Editing a nanobody against a Myb/SANT-like domain-containing protein

The target is a Myb/SANT-like domain-containing protein from Acorus calamus.

Target sequence: MDPTMSRFMQKCLVEHAEKGMKIDNTFKRPAFIATARAVSEKFNVLCTDSNVENHLRTLKTKYSQIKRLKNMSGVGWDDTLKMITMDNDAYNEYVQAHVKDEPYLNKPIEIYDEMMIICGDDQATEVLHDQ

Starting nanobody, numbered sequentially like the target: QVKLEESGGGLVQAGRSLRLSCAASEHLSSLFAMGWFRQAPGKERESVAVIIIDDGGTSYADSVKGRFTISRDNAKKTLYLQMNSLKPEDTAVYYCAAFRLSSRSWSSWGQGTQVTVSS

This is the structural model for those sequences.
């Protein structure tokens, strides 16, 4: 998936999530269909609802990796820049042994807030009558 | 956490109307959106109507367009659902929910109120 197309797809899915089409960590099928149509029209390509669903699976994997790194010992979090921070010496040593993690360290994570919405865990529904 | 309490459900004949209310424990300005969802026995919970708090924009499920109207009263911290021309297919537990800015998800839910539409 082209990065520009991926960003557009993610923003479409955010709008659907905000309108209640993502519940219990699951998007309703019409959200995938509408997103696929919007991507196909915007980029003049054939994008199917299955393509959207498959790409979301890839994004969930990336988000899970980012969450793991964010919770790692020896890192900080800059909430303004949406950046996982490491001391420069630690960063240089760490990335030599962990090449796949390098893109997510000491760099702003593009569209992190969108990834939280579309890939993150929804809270369980509870009734709090005794509160 | 915002607490949400629904009321106004009941048994009603097809073709008639009901109005649901949802009282919120805090001012609505902390929320991105509020909405009504429903779950019929043996079915998945589905979105019925959503209102974006900032601009008042609304969204409806196709099955309720033209029959249901979502609205709010900020001073009373209350969300409403006016349900006209009710059908037996509208029978469900109706939930009030909020999309919180802090969690970026539909993370606050009421206990639900039963709506039963008889033929």
């Amino acid at each position: 998936m082209d990065p520009t197309m991926s960003r557009f797809m993610q923003k479409c899915l955010v709008e659907h999530a905000e309108k209640g089409m993502k519940i219990d960590n699951t998007f309703k099928r019409p959200a995938f269909i509408a997103t696929a149509r919007a991507v196909s029209e915007k980029f003049n390509v054939l994008c199917t609802d299955s393509n959207v669903e498959n790409h979301l699976r890839t994004l969930k994997t990336k988000y899970s990796q980012i969450k793991r790194l964010k919770n790692m010992s020896g890192v900080g979090w800059d909430d303004t820049l949406k950046m996982i921070t490491m001391d420069n010496d630690a960063y240089n040593e760490y990335v030599q042994a962990h090449v796949k993690d390098e893109p997510y360290l000491n760099k702003p994570i593009e569209i992190y807030d969108e990834m939280m919405i579309i890939c993150g865990d929804d809270q369980a529904t509870e009734v709090l009558h005794d509160q | 956490q915002v607490k949400l309490e629904e009321s106004g459900g009941g048994l009603v004949q097809a073709g008639r109307s009901l109005r649901l209310s949802c009282a919120a424990s805090e001012h609505l300005s902390s929320l991105f959106a509020m909405g009504w969802f429903r779950q019929a026995p043996g079915k998945e919970r589905e979105s019925v109507a959503v209102i974006i708090i900032d601009d008042g924009g609304t969204s409806y499920a196709d099955s309720v367009k033209g029959r249901f109207t979502i609205s709010r009263d900020n001073a009373k911290k209350t969300l409403y659902l006016q349900m006209n021309s009710l059908k037996p297919e509208d029978t469900a537990v109706y939930y009030c929910a909020a999309f919180r800015l802090s969690s970026r998800s539909w993370s606050s839910w009421g206990q639900g109120t039963q709506v039963t539409v008889s033929s």

All structures and binding effects here are computed, not measured.

1. Problem: The starting binder is our template. Its Leu28 (CDR1) makes no steady contact, while Arg104 (CDR3) packs against target Asp113, Met116 and Ile117, forming a salt bridge with Asp113. Should L28I with R104W bind better or worse? Solution: Far worse, by prediction. No reliable pose emerges. Losing the salt bridge may matter, though the edits are not separated.

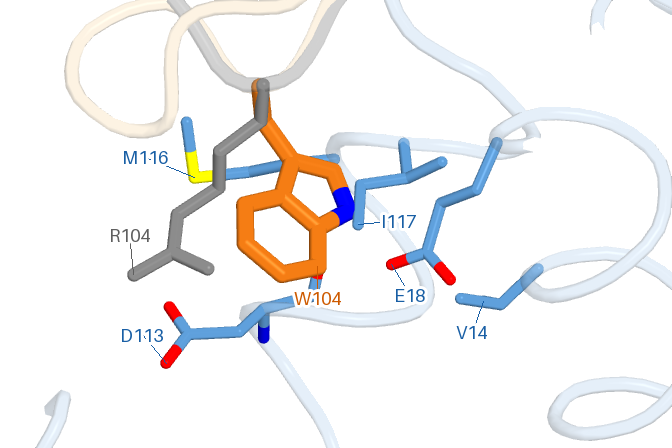
R104W on the template's pose near target Asp113, Met116 and Ile117, with the old side chain gray, the new orange and target residues blue. Only one of the repeated predictions is pictured each time, with dashes for its possible hydrogen bonds; the text goes by what most predictions agree on, which may be fewer bonds.

2. Problem: Binder Ile52 (CDR2) has no steady contact, and Arg104 pairs with target Asp113. Is binding preserved with I52L and R104W? Solution: No, predicted binding is greatly reduced, again without a dependable pose. The shared edit suggests that tryptophan at 104 suits this template poorly.

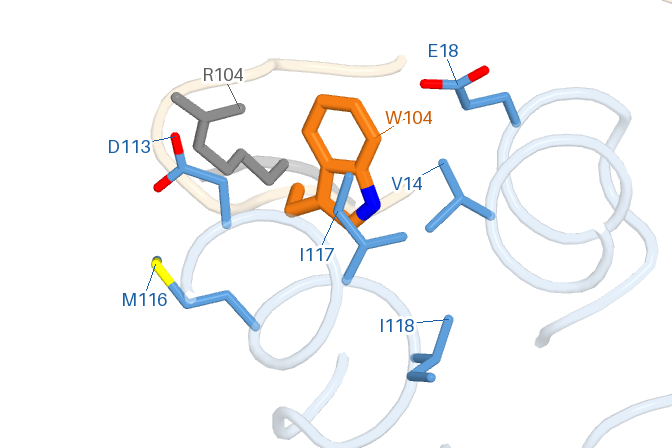
R104W on the template's pose near target Asp113, Ile117 and Ile118.

3. Problem: Binder Phe32 (CDR1) rests on target Glu18. Trp106 (CDR3) packs on target Glu18 and Gly20 and hydrogen-bonds to the Ala17 backbone. What is the impact of F32I with W106F? Solution: Positive, the prediction says, and this becomes the template. The binder docks differently, with Ile32 only grazing target Glu18 and His129. Phe106 keeps the packing, loses the Ala17 bond and pairs backbone to backbone with target Lys22 and Asp24, which plausibly anchors the new pose.

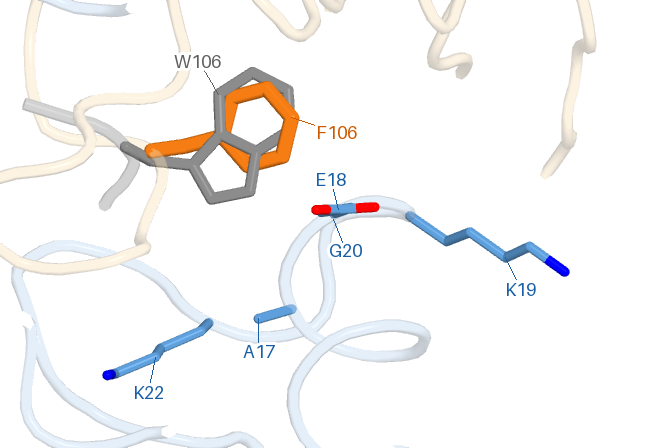
W106F near target Ala17, Glu18, Gly20 and Lys22, with the old binder laid onto the new pose.

4. Problem: Binder Ser29 (CDR1) brushes target His129. Ser103 (CDR3) makes a backbone hydrogen bond with target Lys22 and packs on Asn25. Does S29G with S103D retain, exceed or fall short of the template's binding? Solution: It is predicted to fall far short, with no trustworthy pose. Glycine may loosen CDR1, or the added charge may fit badly here.

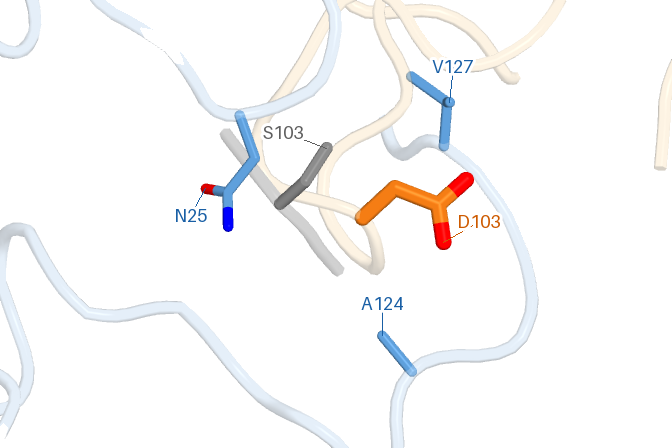
S103D on the template's pose near target Asn25, Ala124 and Val127.

5. Problem: Binder Ile32 skims target Glu18 and His129. Arg104 now packs on target Ile117 and Ile118 and bonds to the Ile117 backbone. Does binding drop with I32Y and R104W? Solution: No, predicted binding climbs, and both edits carry forward. Tyr32 hydrogen-bonds to target Glu18 and packs on it and Leu128. Trp104 covers target Val14, Glu18, Ile117 and Leu128, though binder Val50 leaves target Lys19. An indole suits this largely hydrophobic patch, and the changed pose or Tyr32 may explain why it works now.

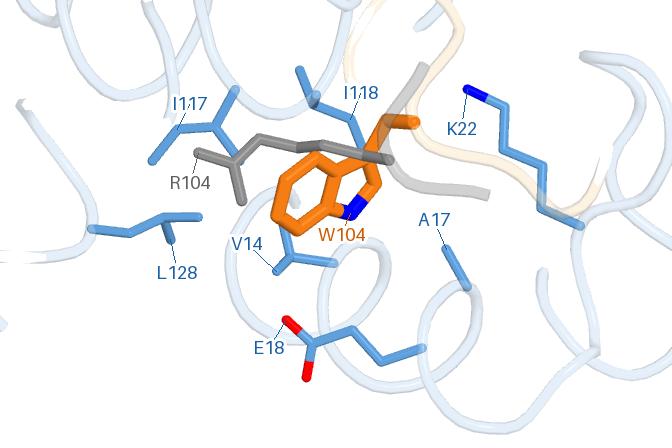
R104W among target Val14, Glu18, Ile117 and Leu128.

6. Problem: Binder Asp54 (CDR2) lacks steady contacts. Phe106 packs on target Gly20 and pairs with the Lys22 and Asp24 backbone. Where does D54N with F106W stand against the template? Solution: Ahead in predicted binding, so it takes over. Asn54 just reaches target His129. Trp106 keeps its predecessor's contacts, packs on target Glu18 and bonds to the Ala17 and Glu18 backbone, while Trp104 adds target Ile118. The indole NH, which phenylalanine lacks, may help offset packing lost at binder Ser47, Ser59 and Ser105.

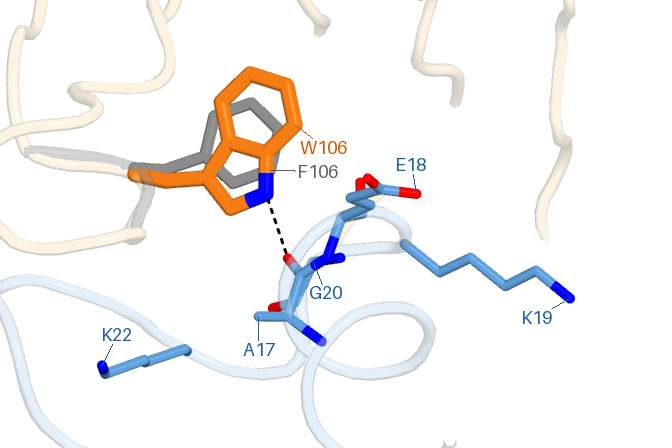
F106W beside target Ala17, Glu18, Gly20 and Lys22.

7. Problem: Binder Ile52 lightly touches target Glu18, and Ser103 still holds target Lys22 and Asn25. Would I52L with S103D bind better or worse? Solution: Better, by prediction, and both edits join the template. Leu52 packs on target Glu18, perhaps because its branching fits better. Asp103 keeps serine's contacts, so they explain no gain. Each edit appeared earlier in a losing variant, suggesting that context matters.

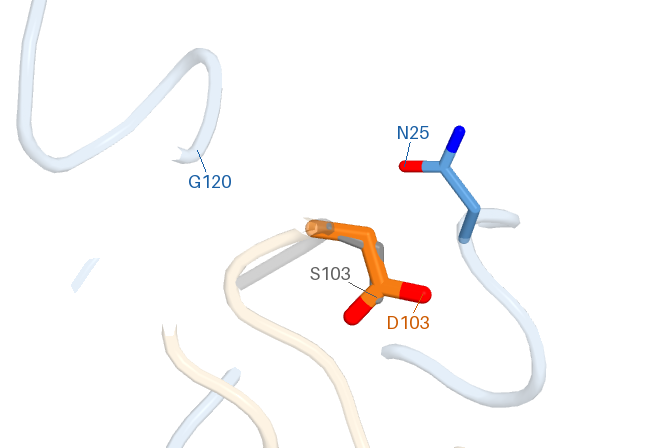
S103D near target Asn25 and Gly120.

8. Problem: In CDR3, Leu101 pairs with the backbone of target Asp121 and packs on Leu128. Ser105 rests on target Lys22 and bonds to the Asn25 backbone. Is binding preserved with L101N and S105E? Solution: No, computed binding falls steeply and no convincing pose remains. Asparagine gives up hydrophobic packing, and glutamate may crowd the loop or repel target Asp24.

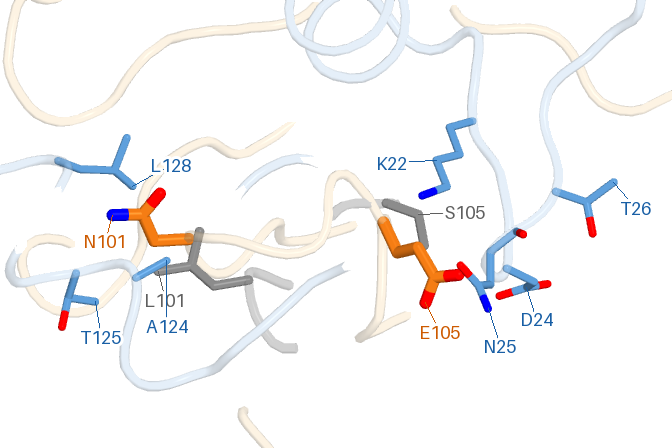
L101N and S105E on the template's pose near target Lys22, Asp24, Asn25 and Leu128.

9. Problem: Binder Ser102 (CDR3) grazes target Cys119 through Asp122. Trp106 grips target Ala17, Glu18, Gly20, Lys22 and Asp24. How do S102H and W106S affect binding? Solution: Very negatively, the model suggests, leaving no reliable pose. Serine cannot replace the ring's packing surface, and histidine may be too bulky at 102.

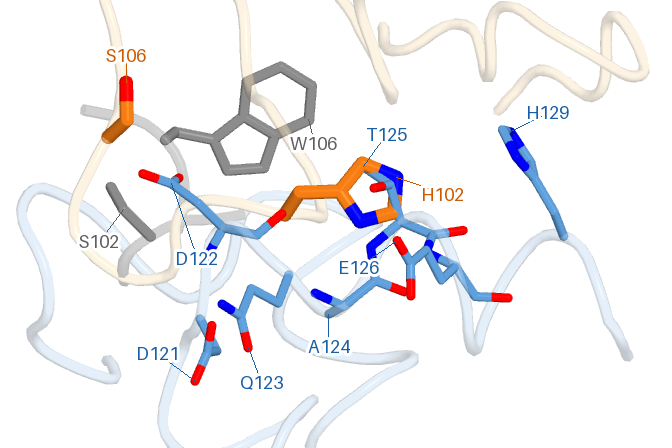
W106S and S102H on the template's pose, with target Asp121, Asp122, Thr125 and His129.

10. Problem: Binder Tyr32 bonds to target Glu18 and packs on it and Leu128. Phe99 (CDR3) lies against target Ala17 and Glu18. Does Y32K with F99Y retain, exceed or fall short of the template's binding? Solution: It falls well short in the prediction. Lys32 forms a salt bridge with target Glu18 but misses Leu128, and Tyr99 packs as before. Trp104 trades target Val14 for a Lys22 backbone bond, and Leu101 loses target Asp121. The charge pair apparently cannot offset these losses.

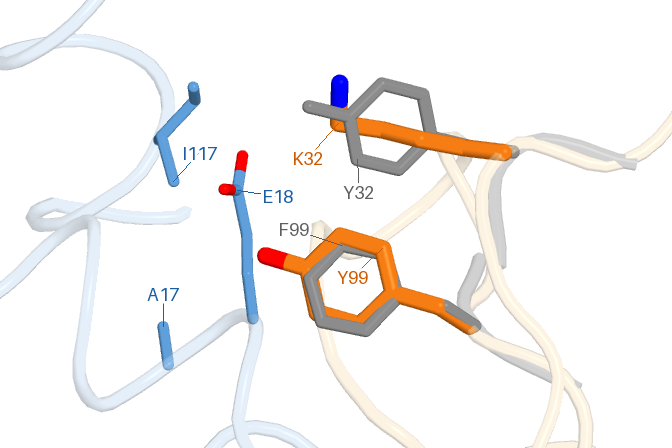
Y32K and F99Y near target Ala17, Glu18 and Ile117, with the old binder laid onto the new pose.

11. Problem: Binder Ser105 contacts target Lys22 and Asn25, while Trp106 bonds to the target Ala17 backbone and packs on Glu18 and Gly20. Does binding drop with S105N and W106Y? Solution: Yes, sharply, by prediction, and the pose becomes uncertain. Since phenylalanine once served at 106, losing the indole seems an incomplete explanation. Tyrosine's hydroxyl or the larger Asn105 may not fit.

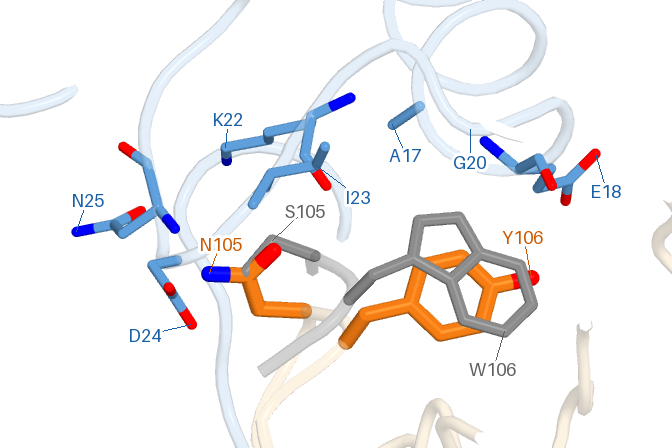
W106Y and S105N on the template's pose near target Ala17, Gly20, Lys22 and Asn25.

12. Problem: Binder Asp103 holds target Lys22 and Asn25, and Ser107 (CDR3) brushes target Asp24. Where does D103F with S107T stand? Solution: Far behind the template in computed binding. Phe103 keeps the Lys22 bond but packs on target Asp122 in place of Asn25, and Thr107 packs on target Asp24. Despite gains elsewhere, Leu101 loses target Asp121 and Trp104 loses target Ile118, so the added bulk may displace CDR3.

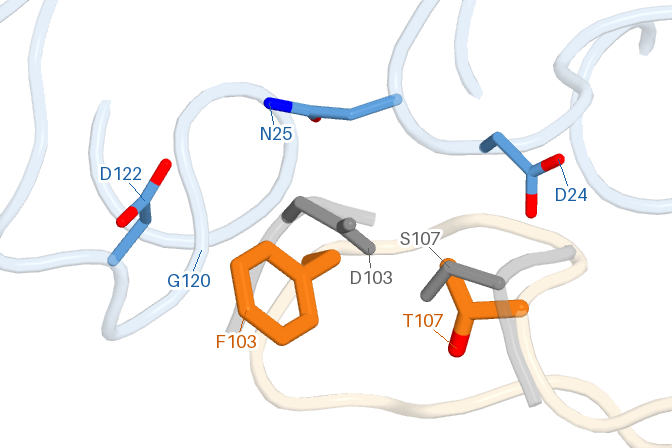
D103F and S107T near target Asp24, Asn25 and Asp122.

13. Problem: Binder Leu52 packs on target Glu18, and Asp103 meets target Lys22 and Asn25. Should L52G with D103A bind better or worse? Solution: Worse, by prediction. Gly52 makes no steady contact, whereas Ala103 keeps both of aspartate's. Lost leucine packing is the visible cost, although removing the charge could also contribute.

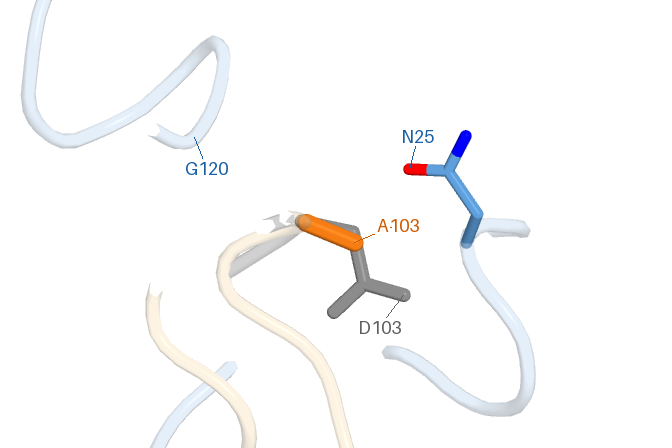
D103A near target Asn25 and Gly120.

14. Problem: Binder Ser105 rests on target Lys22 and bonds to Asn25, while Ser107 skims target Asp24. Is binding preserved with S105G and S107T? Solution: No, expected binding is much reduced. The pose shifts, Gly105 loses steady contact and Thr107 meets target Asp122. Binder Tyr32, Phe99 and Leu101 each lose a contact, though others gain some. Glycine may slacken the loop, but S107T has now appeared in two losing variants.

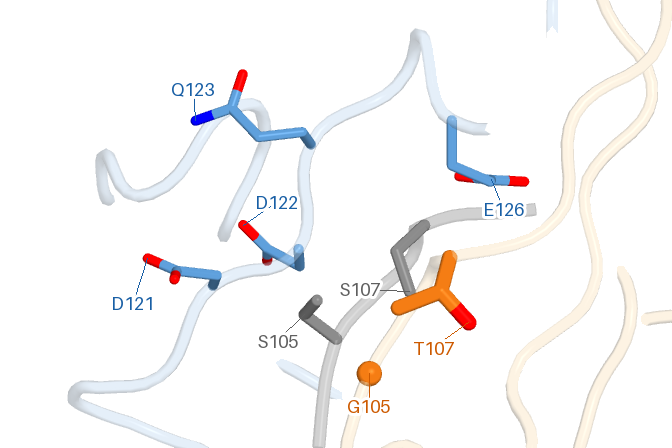
S105G and S107T near target Asp121 and Asp122, with the old binder laid onto the new pose.

15. Problem: Binder Asp103 contacts target Lys22 and Asn25. Trp104 bonds to the target Val14 backbone and packs on Val14, Glu18, Ile117, Ile118 and Leu128. What is the impact of D103S with W104R? Solution: Strongly negative, as modelled. Ser103 keeps only glancing contacts. Arg104 hydrogen-bonds to target Lys22, Tyr63 and Met116 but leaves tryptophan's patch, and Tyr32 loses target Leu128. The new polar bonds seem a poor exchange for hydrophobic burial.

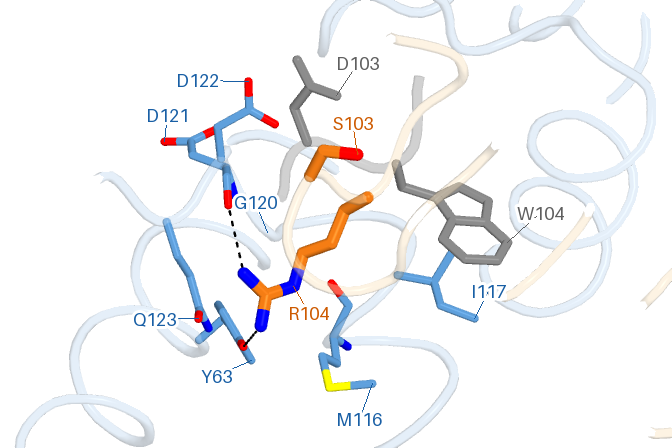
W104R and D103S near target Tyr63, Met116, Ile117 and Gly120.

16. Problem: Binder Ser102 grazes target Cys119 through Asp122, and Asp103 bonds to target Lys22 and packs on Asn25. Does S102G with D103S retain, exceed or fall short of the template's binding? Solution: It is predicted to fall far short. Both new residues touch the target only faintly, and binder Tyr32, Phe37 and Phe99 lose packing. Both D103S variants show these losses, hinting that aspartate helps position the loop, although serine served in earlier templates.

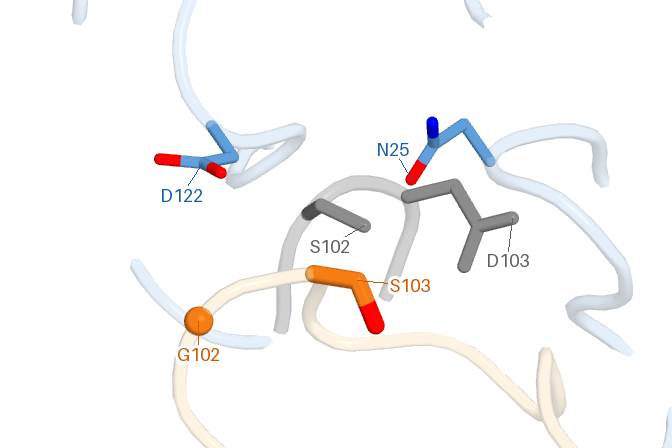
D103S and S102G near target Asn25 and Asp122, with the old binder laid onto the new pose.

17. Problem: Binder Trp104 covers target Val14, Glu18, Ile117, Ile118 and Leu128, and Ser107 brushes target Asp24. Does binding drop with W104F and S107A? Solution: No, predicted binding holds about steady, and the template stays. Phe104 packs on target Val14, Ala17, Ile117 and Ile118 and makes a backbone bond with Lys22. Ala107 still grazes target Asp24, while Phe99 loses target Glu18. A smaller aromatic ring apparently serves this patch too.

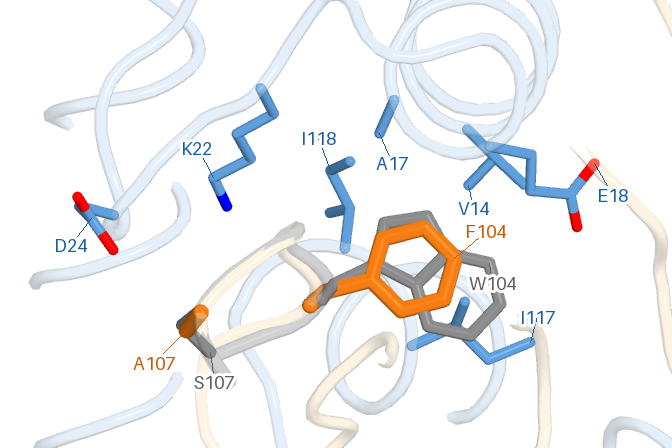
W104F and S107A near target Val14, Ala17, Asp24, Ile117 and Ile118.

The best design is variant 7, which differs from the start by F32Y, I52L, D54N, S103D and R104W. It has a confidently modelled interface and far better predicted binding.

Final sequence: QVKLEESGGGLVQAGRSLRLSCAASEHLSSLYAMGWFRQAPGKERESVAVILINDGGTSYADSVKGRFTISRDNAKKTLYLQMNSLKPEDTAVYYCAAFRLSDWSWSSWGQGTQVTVSS

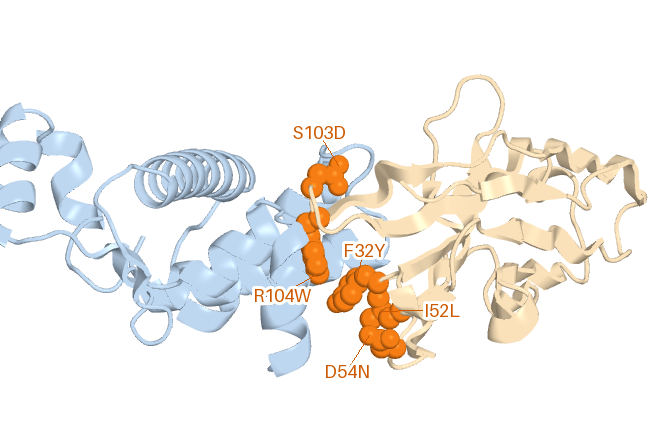
The final complex, with the target pale blue, the binder pale orange and side chains that differ from the start as orange spheres.

What does this target want? In the final pose, the predictions favor an aromatic ring at binder 104 over target Val14, Ile117 and Ile118, and tryptophan at 106 against target Ala17, Glu18 and Gly20. They favor surrounding target Glu18 with binder Tyr32, Leu52 and Phe99, and keeping Leu101 against target Leu128. Binder Asp103, Ser105 and Trp106 hold the target loop from Lys22 to Asn25, largely through backbone hydrogen bonds. Framework Phe37, Arg45, Ser47 and Trp109 add contacts between target Lys19 and Lys28.

The predictions disfavor trading the rings at binder 32 and 104 for positive charges, placing serine or tyrosine at 106, replacing the serines at 102 and 105, and adding bulk at 103 or 107. Because every variant carries two edits, these preferences are inferences, and they can change with the pose.